Binder design at a mixed-charge surface on a GntR-family regulator

A small protein that must grip this surface faces a mixed problem: greasy patches lie among lysines, acids and a histidine, so one helix has to bury carbon in some places and answer charge in others. The target is a GntR family transcriptional regulator from Thermomonosporaceae, a member of a large family of bacterial DNA-binding repressors and activators; the chain used may be one domain of it. The binder is a 65-residue helical minibinder. Every structure and every outcome described here is computed; none has been measured.

Target sequence: MDPQSPSKQIADQLRSAIVSGHLKPGDKLPSQNELAKLFGVARETVKSALRILATEALISSRQGSGSYVNTPSNQKGERKSHLPDRSVTAFMSALETLKHANRQAASAASAMPDPKQAFDHASQLADSLREMAEAAADLRAKTAVRIAEQEKLTLAGLARKISVSSARAGQLVQRARKSNETQSHQKKGSH

Starting binder: MSIREIVEELLRRLERSGRSSSSTKSMLRLMLYMIENNLPGFDGPEFAIEYLRDVARRMEADEDD

Backbone model:
Amino acid sequence: MDPQSPSKQIADQLRSAIVSGHLKPGDKLPSQNELAKLFGVARETVKSALRILATEALISSRQGSGSYVNTPSNQKGERKSHLPDRSVTAFMSALETLKHANRQAASAASAMPDPKQAFDHASQLADSLREMAEAAADLRAKTAVRIAEQEKLTLAGLARKISVSSARAGQLVQRARKSNETQSHQKKGSH
Amino acid sequence: MSIREIVEELLRRLERSGRSSSSTKSMLRLMLYMIENNLPGFDGPEFAIEYLRDVARRMEADEDD
């Protein structure tokens, strides 16, 4: 089952093309019909995707002449549309940049004519992604502990708050404590 | 010549000439993004191949004038 609607999938791809710099500020997008043919979807799917991007202030329509990639100025767009929180927007943009970079690295490794070289670089990519996943898991564990501390929740209360089992909440707390002990130990050397 | 190389060459020529509409350039830029990311719609769609052929024909006609 596809976890995202087709229009969200198209919006994610166009957003990543804008964030990566392939589509430049001021560019006029291809027509909705052209985008529909390019992506192999219905025109209404493209229309919905473009509306998502317009809500995020990444594109604007102009006088029935089409849609354009916005400049990175935030001031005018904030008053004309319902924008998501700026920290959420920055996070989503960074995540799309990361996904794009991963696809580029994988494509480069796949295109190498020497299979040993391709294997070595694919292995380096896999190792780097594993390290990033471990760091993200530490962050997730620390944010779960922050929730429990700020709201003075028990382990069961935390589990309910973040919609996980008590066993899983315990694993997050344990992981956060191990990570904090390592950082605390390293900082104890002053004085 | 690969499809990626064709897109890159056409885009380079359009950027150098300054004559194409920005929507032609943005379509080529979007195609390049899709190729670089191995996105599933590009490598096969008849539309993309026909679009590239049409751009090339228009550019040859402009150069002959």
């Amino acid at each position: 089952m596809d976890p995202q609607s087709p229009s969200k999938q198209i919006a994610d791809q166009l957003r990543s093309a804008i964030v990566s710099g392939h589509l430049k500020p001021g560019d006029k997008l291809p027509s909705q019909n052209e985008l529909a043919k390019l992506f192999g979807v219905a025109r209404e799917t493209v229309k919905s995707a473009l509306r998502i991007l317009a809500t995020e202030a990444l594109i604007s329509s102009r006088q029935g002449s089409g849609s354009y990639v916005n400049t990175p100025s935030n001031q005018k767009g904030e008053r004309k549309s319902h924008l998501p929180d700026r920290s959420v927007t920055a996070f989503m943009s960074a995540l799309e940049t990361l996904k794009h970079a991963n696809r580029q690295a994988a494509s480069a490794a796949s295109a190498m004519p020497d299979p040993k070289q391709a294997f070595d670089h694919a292995s380096q990519l896999a190792d780097s992604l594993r390290e990033m996943a471990e760091a993200a898991a530490d962050l997730r564990a620390k944010t779960a502990v922050r929730i429990a501390e700020q709201e003075k929740l028990t382990l069961a209360g935390l589990a309910r708050k973040i919609s996980v089992s008590s066993a899983r909440a315990g694993q997050l707390v344990q992981r956060a404590r191990k990570s904090n002990e390592t950082q605390s130990h390293q900082k104890k050397g002053s004085h | 010549m690969s499809i990626r190389e064709i897109v890159e060459e056409l885009l380079r020529r359009l950027e150098r000439s300054g004559r194409s509409s920005s929507s032609t350039k943005s379509m080529l830029r979007l195609m390049l993004y899709m190729i670089e990311n191995n996105l599933p719609g590009f490598d096969g769609p008849e539309f993309a191949i026909e679009y590239l052929r049409d751009v090339a024909r228009r550019m040859e006609a402009d150069e002959d004038d």

On the target, the greasy part of the site includes Leu14, Leu23, Pro30, Leu38 and Phe39. Around it lie the basic Lys24, Lys28, Lys37 and Arg103, the acidic Asp27, Glu34 and Glu96, and the polar Gln13, Ser16 and His22. The starting binder is the first reference, and each step is compared with the reference then in force.

Step 1 combines Ser26→Ala, Leu30→Val and Asn38→Ser with Phe47→Tyr. Predicted binding is reduced. On binder helix 2, Ser26 had hydrogen-bonded to the backbone of the target's Lys28, which alanine cannot do, and Val30 no longer reaches Leu14. Tyr47, on helix 3, keeps Lys37 and Leu38 but leaves Glu34. Lost polar and greasy contacts together plausibly explain the drop. The reference stands.

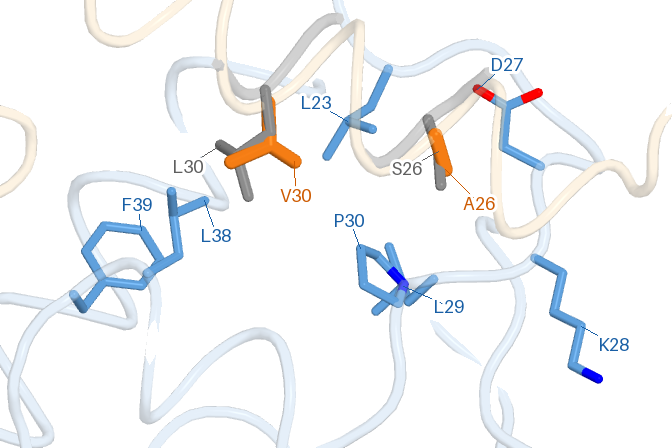
Close-up of Leu30→Val and Ser26→Ala, old side chains gray, new ones orange and target residues blue, including Leu14's neighbors Leu23 and Leu38, with Asp27 and Lys28. The close-ups each come from a single predicted structure, whose polar contacts are dashed; the text counts only contacts that most of the models share.

Step 2 brings Ser22→Trp, Tyr33→Thr, Asn38→His and Tyr51→His. The set is strongly disfavored by the calculation. Tyr33, on helix 2, had lain against the target's Ser16, Ala17 and His22; the edited binder has no reliably predicted placement, so its new contacts cannot be read. Losing the aromatic ring at 33 may contribute, but four edits came together. The reference stays.

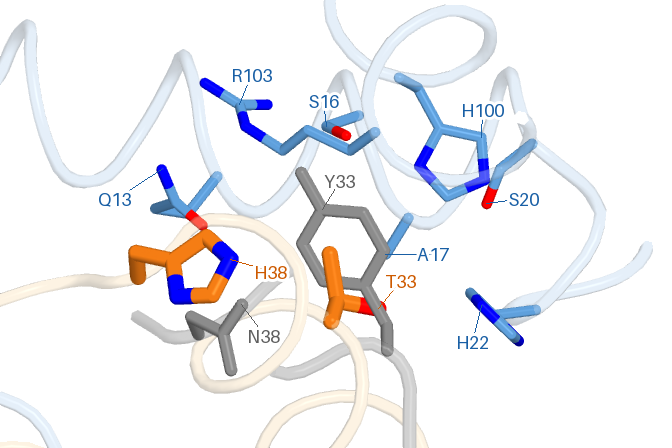
Close-up of Tyr33→Thr and Asn38→His, with the target's Ser16, Ala17, His22 and Arg103 among the residues drawn.

Step 3 pairs Ser23→Arg with Ser26→Asn, both on helix 2. The predicted effect is negative, and large. The contacts explain this only in part: Asn26 keeps the hydrogen bond to the backbone of Lys28 and gains Leu23, while Arg23 touches Lys28 and Pro30. Setting one positive charge beside another is a possible cost. The reference is unchanged.

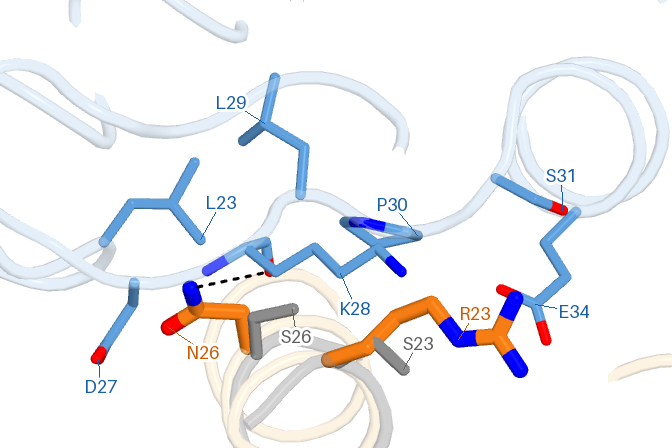
Close-up of Ser26→Asn and Ser23→Arg, with the target's Asp27, Lys28, Pro30 and Glu34 among the residues drawn.

Step 4 changes helix 2 alone, through Met27→Leu, Met34→Ser, Glu36→Gln and Asn37→Ser. Predicted binding is greatly reduced. In the reference, Met27 covers Pro30, Glu34 and Leu38, Met34 covers Leu38 and Phe39, Glu36 hydrogen-bonds to His22, and Asn37 to Arg103. No dependable pose replaces these, so the damage cannot be assigned to one edit. The reference is kept.

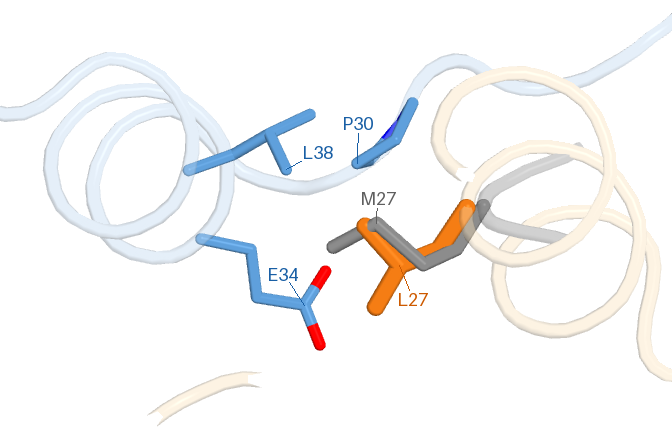
Close-up of Met27→Leu, with the target's Pro30, Glu34 and Leu38.

Step 5 groups Ser23→Trp, Met27→Ile, Tyr33→Phe and Asn37→Tyr. The calculation strongly disfavors them. Again the placement is unreliable. Phe33 retains an aromatic ring but lacks tyrosine's hydroxyl, and Tyr37 replaces the asparagine that had bonded to Arg103; either could matter, as could the bulk of Trp23. The reference does not move.

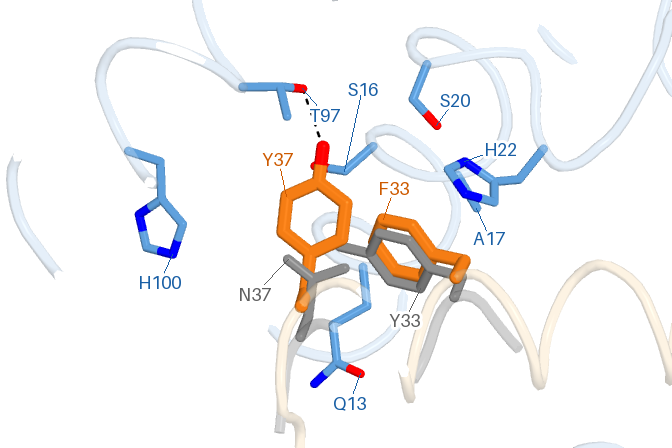
Close-up of Tyr33→Phe and Asn37→Tyr, with the target's Ser16, Ala17, His22 and His100 among the residues drawn.

Step 6 joins Ser20→Glu, in the loop before helix 2, to Leu30→Ile. Predicted binding is essentially unchanged. Residue 20 has no steady target contact in either form. Ile30 stays on Leu14 and Leu23, giving up Leu38 and Phe39 but gaining Pro30, so one greasy contact set seems to stand in for another. The edits are not carried forward.

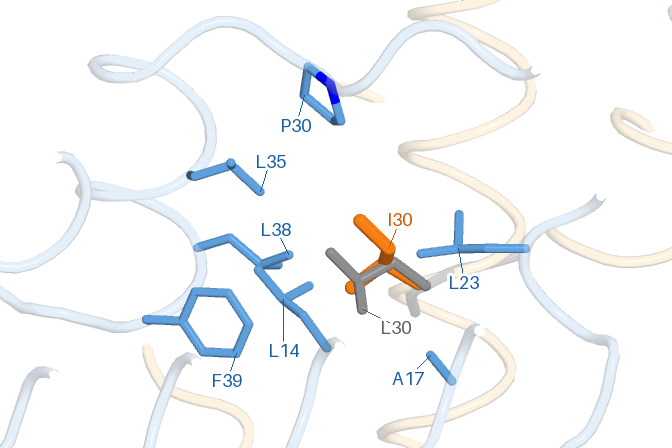
Close-up of Leu30→Ile, with the target's Leu14, Leu23, Pro30, Leu38 and Phe39 among the residues drawn.

Step 7 introduces Tyr33→Asp, Glu36→Asp, Gly41→Ala and Ala48→Lys. Predicted binding is reduced. Asp33 hydrogen-bonds to His22 but loses Ser16, and Asp36 makes only slight contact with His22, where Glu36 had formed a hydrogen bond. The shorter acid at 36 probably falls short. Ala41 and Lys48 add little at the interface. The reference remains.

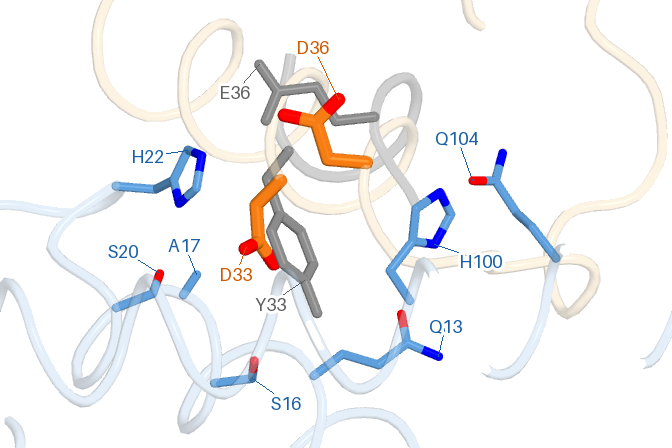
Close-up of Tyr33→Asp and Glu36→Asp, with the target's Ser16, Ala17, His22 and His100 among the residues drawn.

Step 8 consists of Asp43→Gln, in the loop before helix 3, and Ala48→Val on that helix. Predicted binding is improved. The contacts say little about why: residue 43 has no steady partner before or after, and Val48 gains only a light touch on Leu38. A little added greasy surface may help, but the two edits are not separated. Both are carried forward, and this binder becomes the reference.

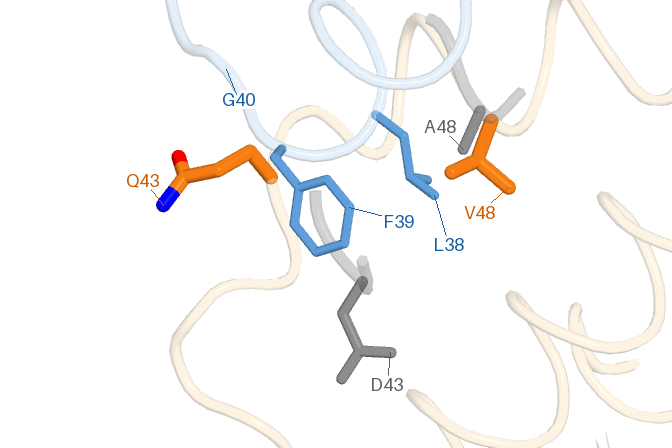
Close-up of Asp43→Gln and Ala48→Val, the old binder laid onto the new pose, with the target's Leu38, Phe39 and Gly40.

Step 9 tests Phe42→Leu and Phe47→Gln. The predicted effect is negative. Leu42 has a weaker hold on Leu38 than the phenylalanine did, and Gln47 has no steady contact where Phe47 had covered Lys37 and Leu38. Less greasy, aromatic surface over Leu38 is a likely reason. The reference from step 8 stands.

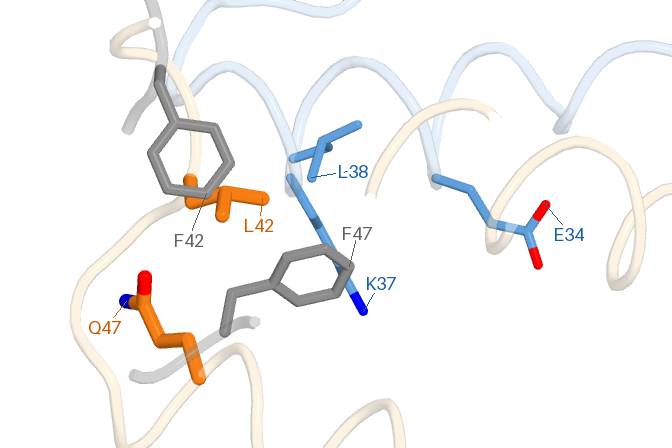
Close-up of Phe47→Gln and Phe42→Leu, with the target's Glu34, Lys37 and Leu38.

Step 10 applies Gln43→Glu and Phe47→Val. This pair is disfavored by the calculation. Glu43 comes only lightly near Lys37, Leu38 and Gly40, while Val47 keeps Lys37 but loses Leu38. The smaller side chain at 47 probably covers too little, though Glu43 may share the blame. The reference holds.

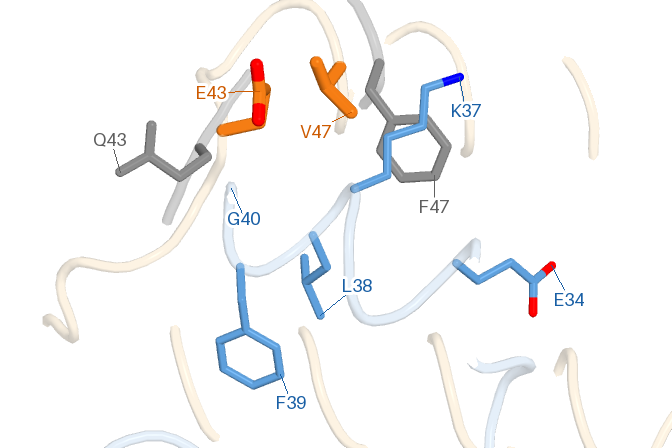
Close-up of Phe47→Val and Gln43→Glu, with the target's Lys37, Leu38 and Gly40 among the residues drawn.

Step 11 carries Met27→Trp, Tyr33→Gln, Gly41→Leu and Phe47→Trp. Predicted binding falls by a large margin. Met27 had rested on Pro30 and Glu34, and Tyr33 now also met His100; with the edits, the predicted placement is not trustworthy. Bulk at 27 or the lost ring at 33 could be responsible, and nothing here separates them. The reference is retained.

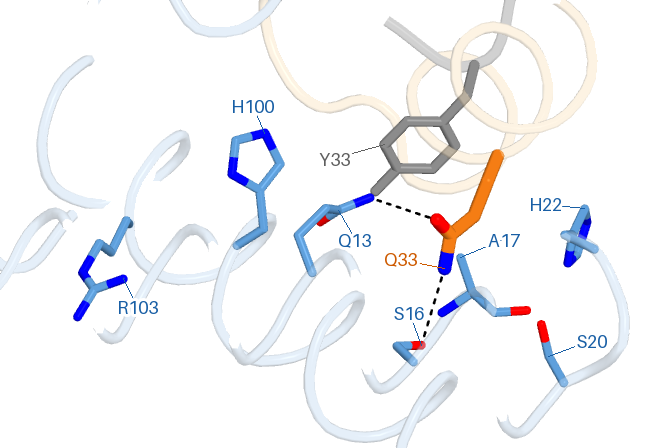
Close-up of Tyr33→Gln, with the target's Ser16, Ala17, His22 and His100 among the residues drawn.

Step 12 places Ser22→Glu, Tyr33→Arg and Met34→Arg on helix 2 and Gln43→Ser in the loop. The predicted effect is strongly negative, despite new polar contacts: Arg33 forms a salt bridge with Glu96, Arg34 hydrogen-bonds to Gln13, and Ser43 bonds to the backbone of Lys37 and Leu38. Against these, Glu22 gives up its bond to the Lys28 backbone and sits near the like-charged Asp27, a plausible penalty. The reference persists.

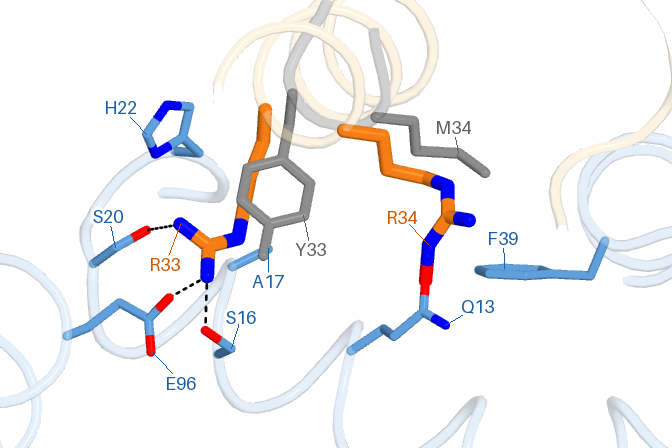
Close-up of Tyr33→Arg and Met34→Arg, with the target's Gln13, Ser16, His22 and Glu96 among the residues drawn.

Step 13 includes Ser23→Arg, Leu32→Ala, Tyr33→Met and Leu39→Met. Predicted binding is reduced. Arg23 gains a salt bridge with Glu34 but crowds the like-charged Lys28. Met33 keeps Ala17 and His22 yet loses Ser16 and His100, while Met39 still meets Gln13. The narrower contact at 33 may outweigh the new salt bridge. The reference is not replaced.

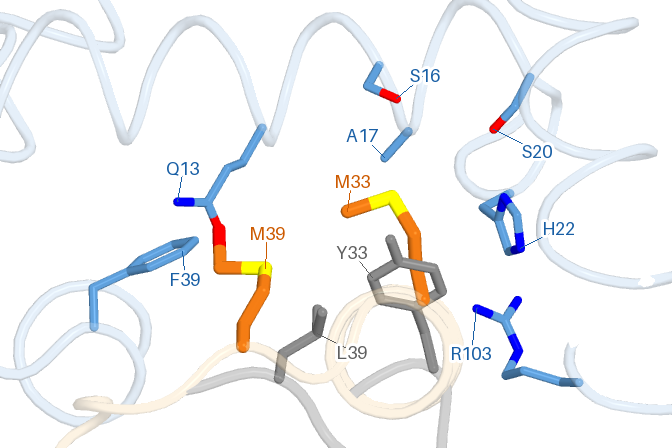
Close-up of Tyr33→Met and Leu39→Met, with the target's Gln13, Ser16, Ala17 and His22 among the residues drawn.

Step 14 unites Leu30→Ile and Met34→Ala on helix 2 with Phe42→Gln and Gly44→Asp in the loop. Predicted binding is improved. Ile30 trades Leu38 and Phe39 for Pro30, and Ala34 loses those same two residues. In return, Gln42 and the unedited Gln43 hydrogen-bond to Gln13, Gln43 also covers Leu38, and the backbones of Asp44 and Leu38 bond to each other. New polar pairing may repay the lost greasy contact, but no single edit can take the credit. All four are carried forward into a new reference.

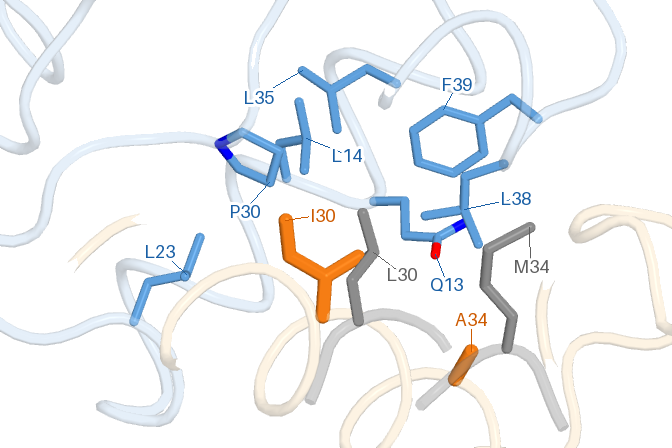
Close-up of Leu30→Ile and Met34→Ala, with the target's Gln13, Leu14, Pro30, Leu38 and Phe39 among the residues drawn.

Step 15 assembles Tyr33→Thr, Asn37→Glu, Gln43→Leu and Phe47→Leu. The calculation disfavors it heavily. Thr33 loses Gln13, Ser20 and the hydrogen bond that Tyr33 now makes to Glu96. Leu43 keeps Leu38 and Phe39 but not the bond to Gln13, and Leu47 has only light contacts. Losses at several positions probably add up. The reference from step 14 stays.

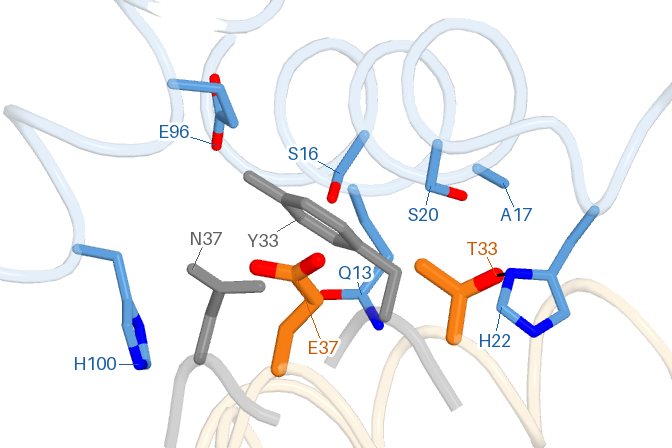
Close-up of Tyr33→Thr and Asn37→Glu, with the target's Gln13, Ser16, His22 and Glu96 among the residues drawn.

Step 16 has Arg58→Glu and Met59→Leu, both on helix 3. Predicted binding is unchanged. Neither position has a steady target contact in either form, which fits the flat result even though one edit reverses a charge. The reference is left as it was.

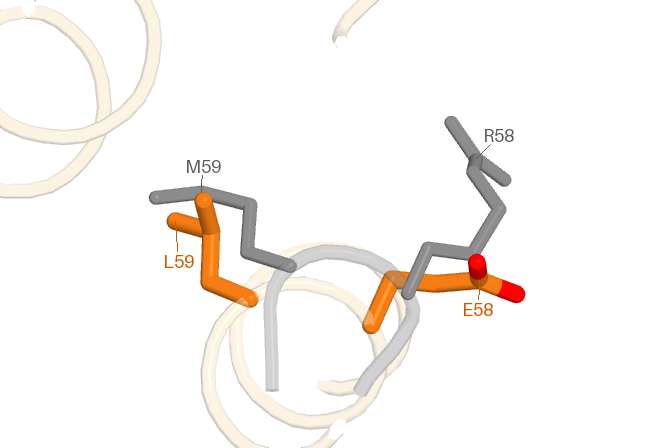
Close-up of Arg58→Glu and Met59→Leu, with no target residue close enough to be drawn.

Step 17 puts Arg16→Ala, on helix 1, with Met31→Arg, on helix 2. Predicted binding is greatly reduced. Arg16 has no steady target contact, whereas Met31 covers Leu38. A charged side chain suits that greasy neighbor poorly, a likely but unproven cause, since the new pose is unreliable and Arg16 also changed. The reference survives.

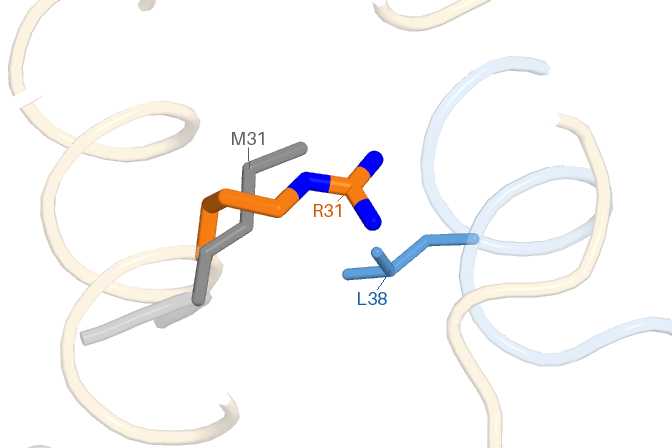
Close-up of Met31→Arg, with the target's Leu38.

Step 18 links Ser20→Glu with Arg29→Lys. The calculation finds no real difference. Glu20 remains without a steady contact. Lys29 keeps the salt bridge with Asp27 and the contact with His22, adds Leu23, and is no longer listed close to the like-charged Lys24. Either basic side chain seems able to answer Asp27. The reference is not updated.

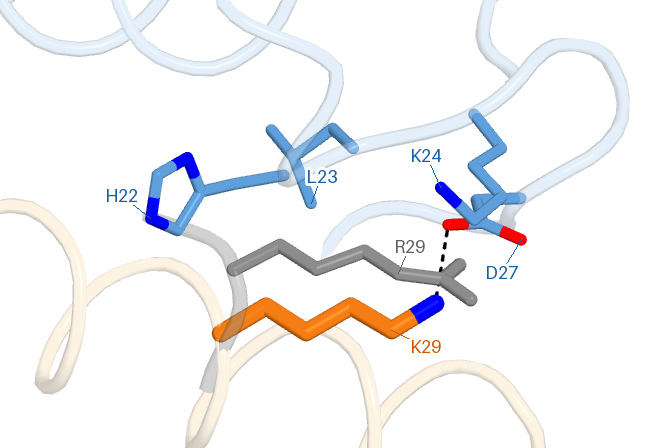
Close-up of Arg29→Lys, with the target's His22, Leu23, Lys24 and Asp27.

The overall best is therefore the binder from step 14, with a large predicted improvement over the start. It carries Leu30→Ile, Met34→Ala, Phe42→Gln, Asp43→Gln, Gly44→Asp and Ala48→Val.

Final binder: MSIREIVEELLRRLERSGRSSSSTKSMLRIMLYAIENNLPGQQDPEFVIEYLRDVARRMEADEDD

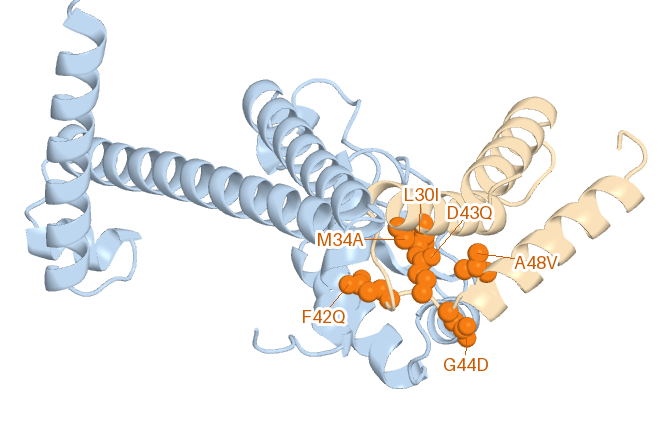
The whole final complex, target pale blue and binder pale orange, with the side chains that differ from the start as orange spheres.

The predictions favor a binder whose helix 2 carries most of the interface. Position 33 wants tyrosine, which meets Ser16, Ala17 and His22 and bonds to Glu96; all six replacements tried score lower, though always alongside other edits. With the same caution, position 27 favors methionine over leucine, isoleucine or tryptophan against Pro30, Glu34 and Leu38, and position 47 favors phenylalanine over Lys37 and Leu38. Position 30 needs a greasy side chain, and isoleucine serves as well as leucine. Position 29 needs a positive charge for Asp27, from arginine or lysine. Small serines at 22, 23 and 26 suit the stretch around Lys28, and glutamate at 36 suits His22. In the loop, glutamines at 42 and 43 pair with Gln13 in the best design. What to avoid, as far as grouped edits can show, is an acid at 22 near Asp27, arginine at 23 near Lys28, and charge at 31 over Leu38. Positions 20, 58 and 59, away from the contacts, appear tolerant and offer little to gain.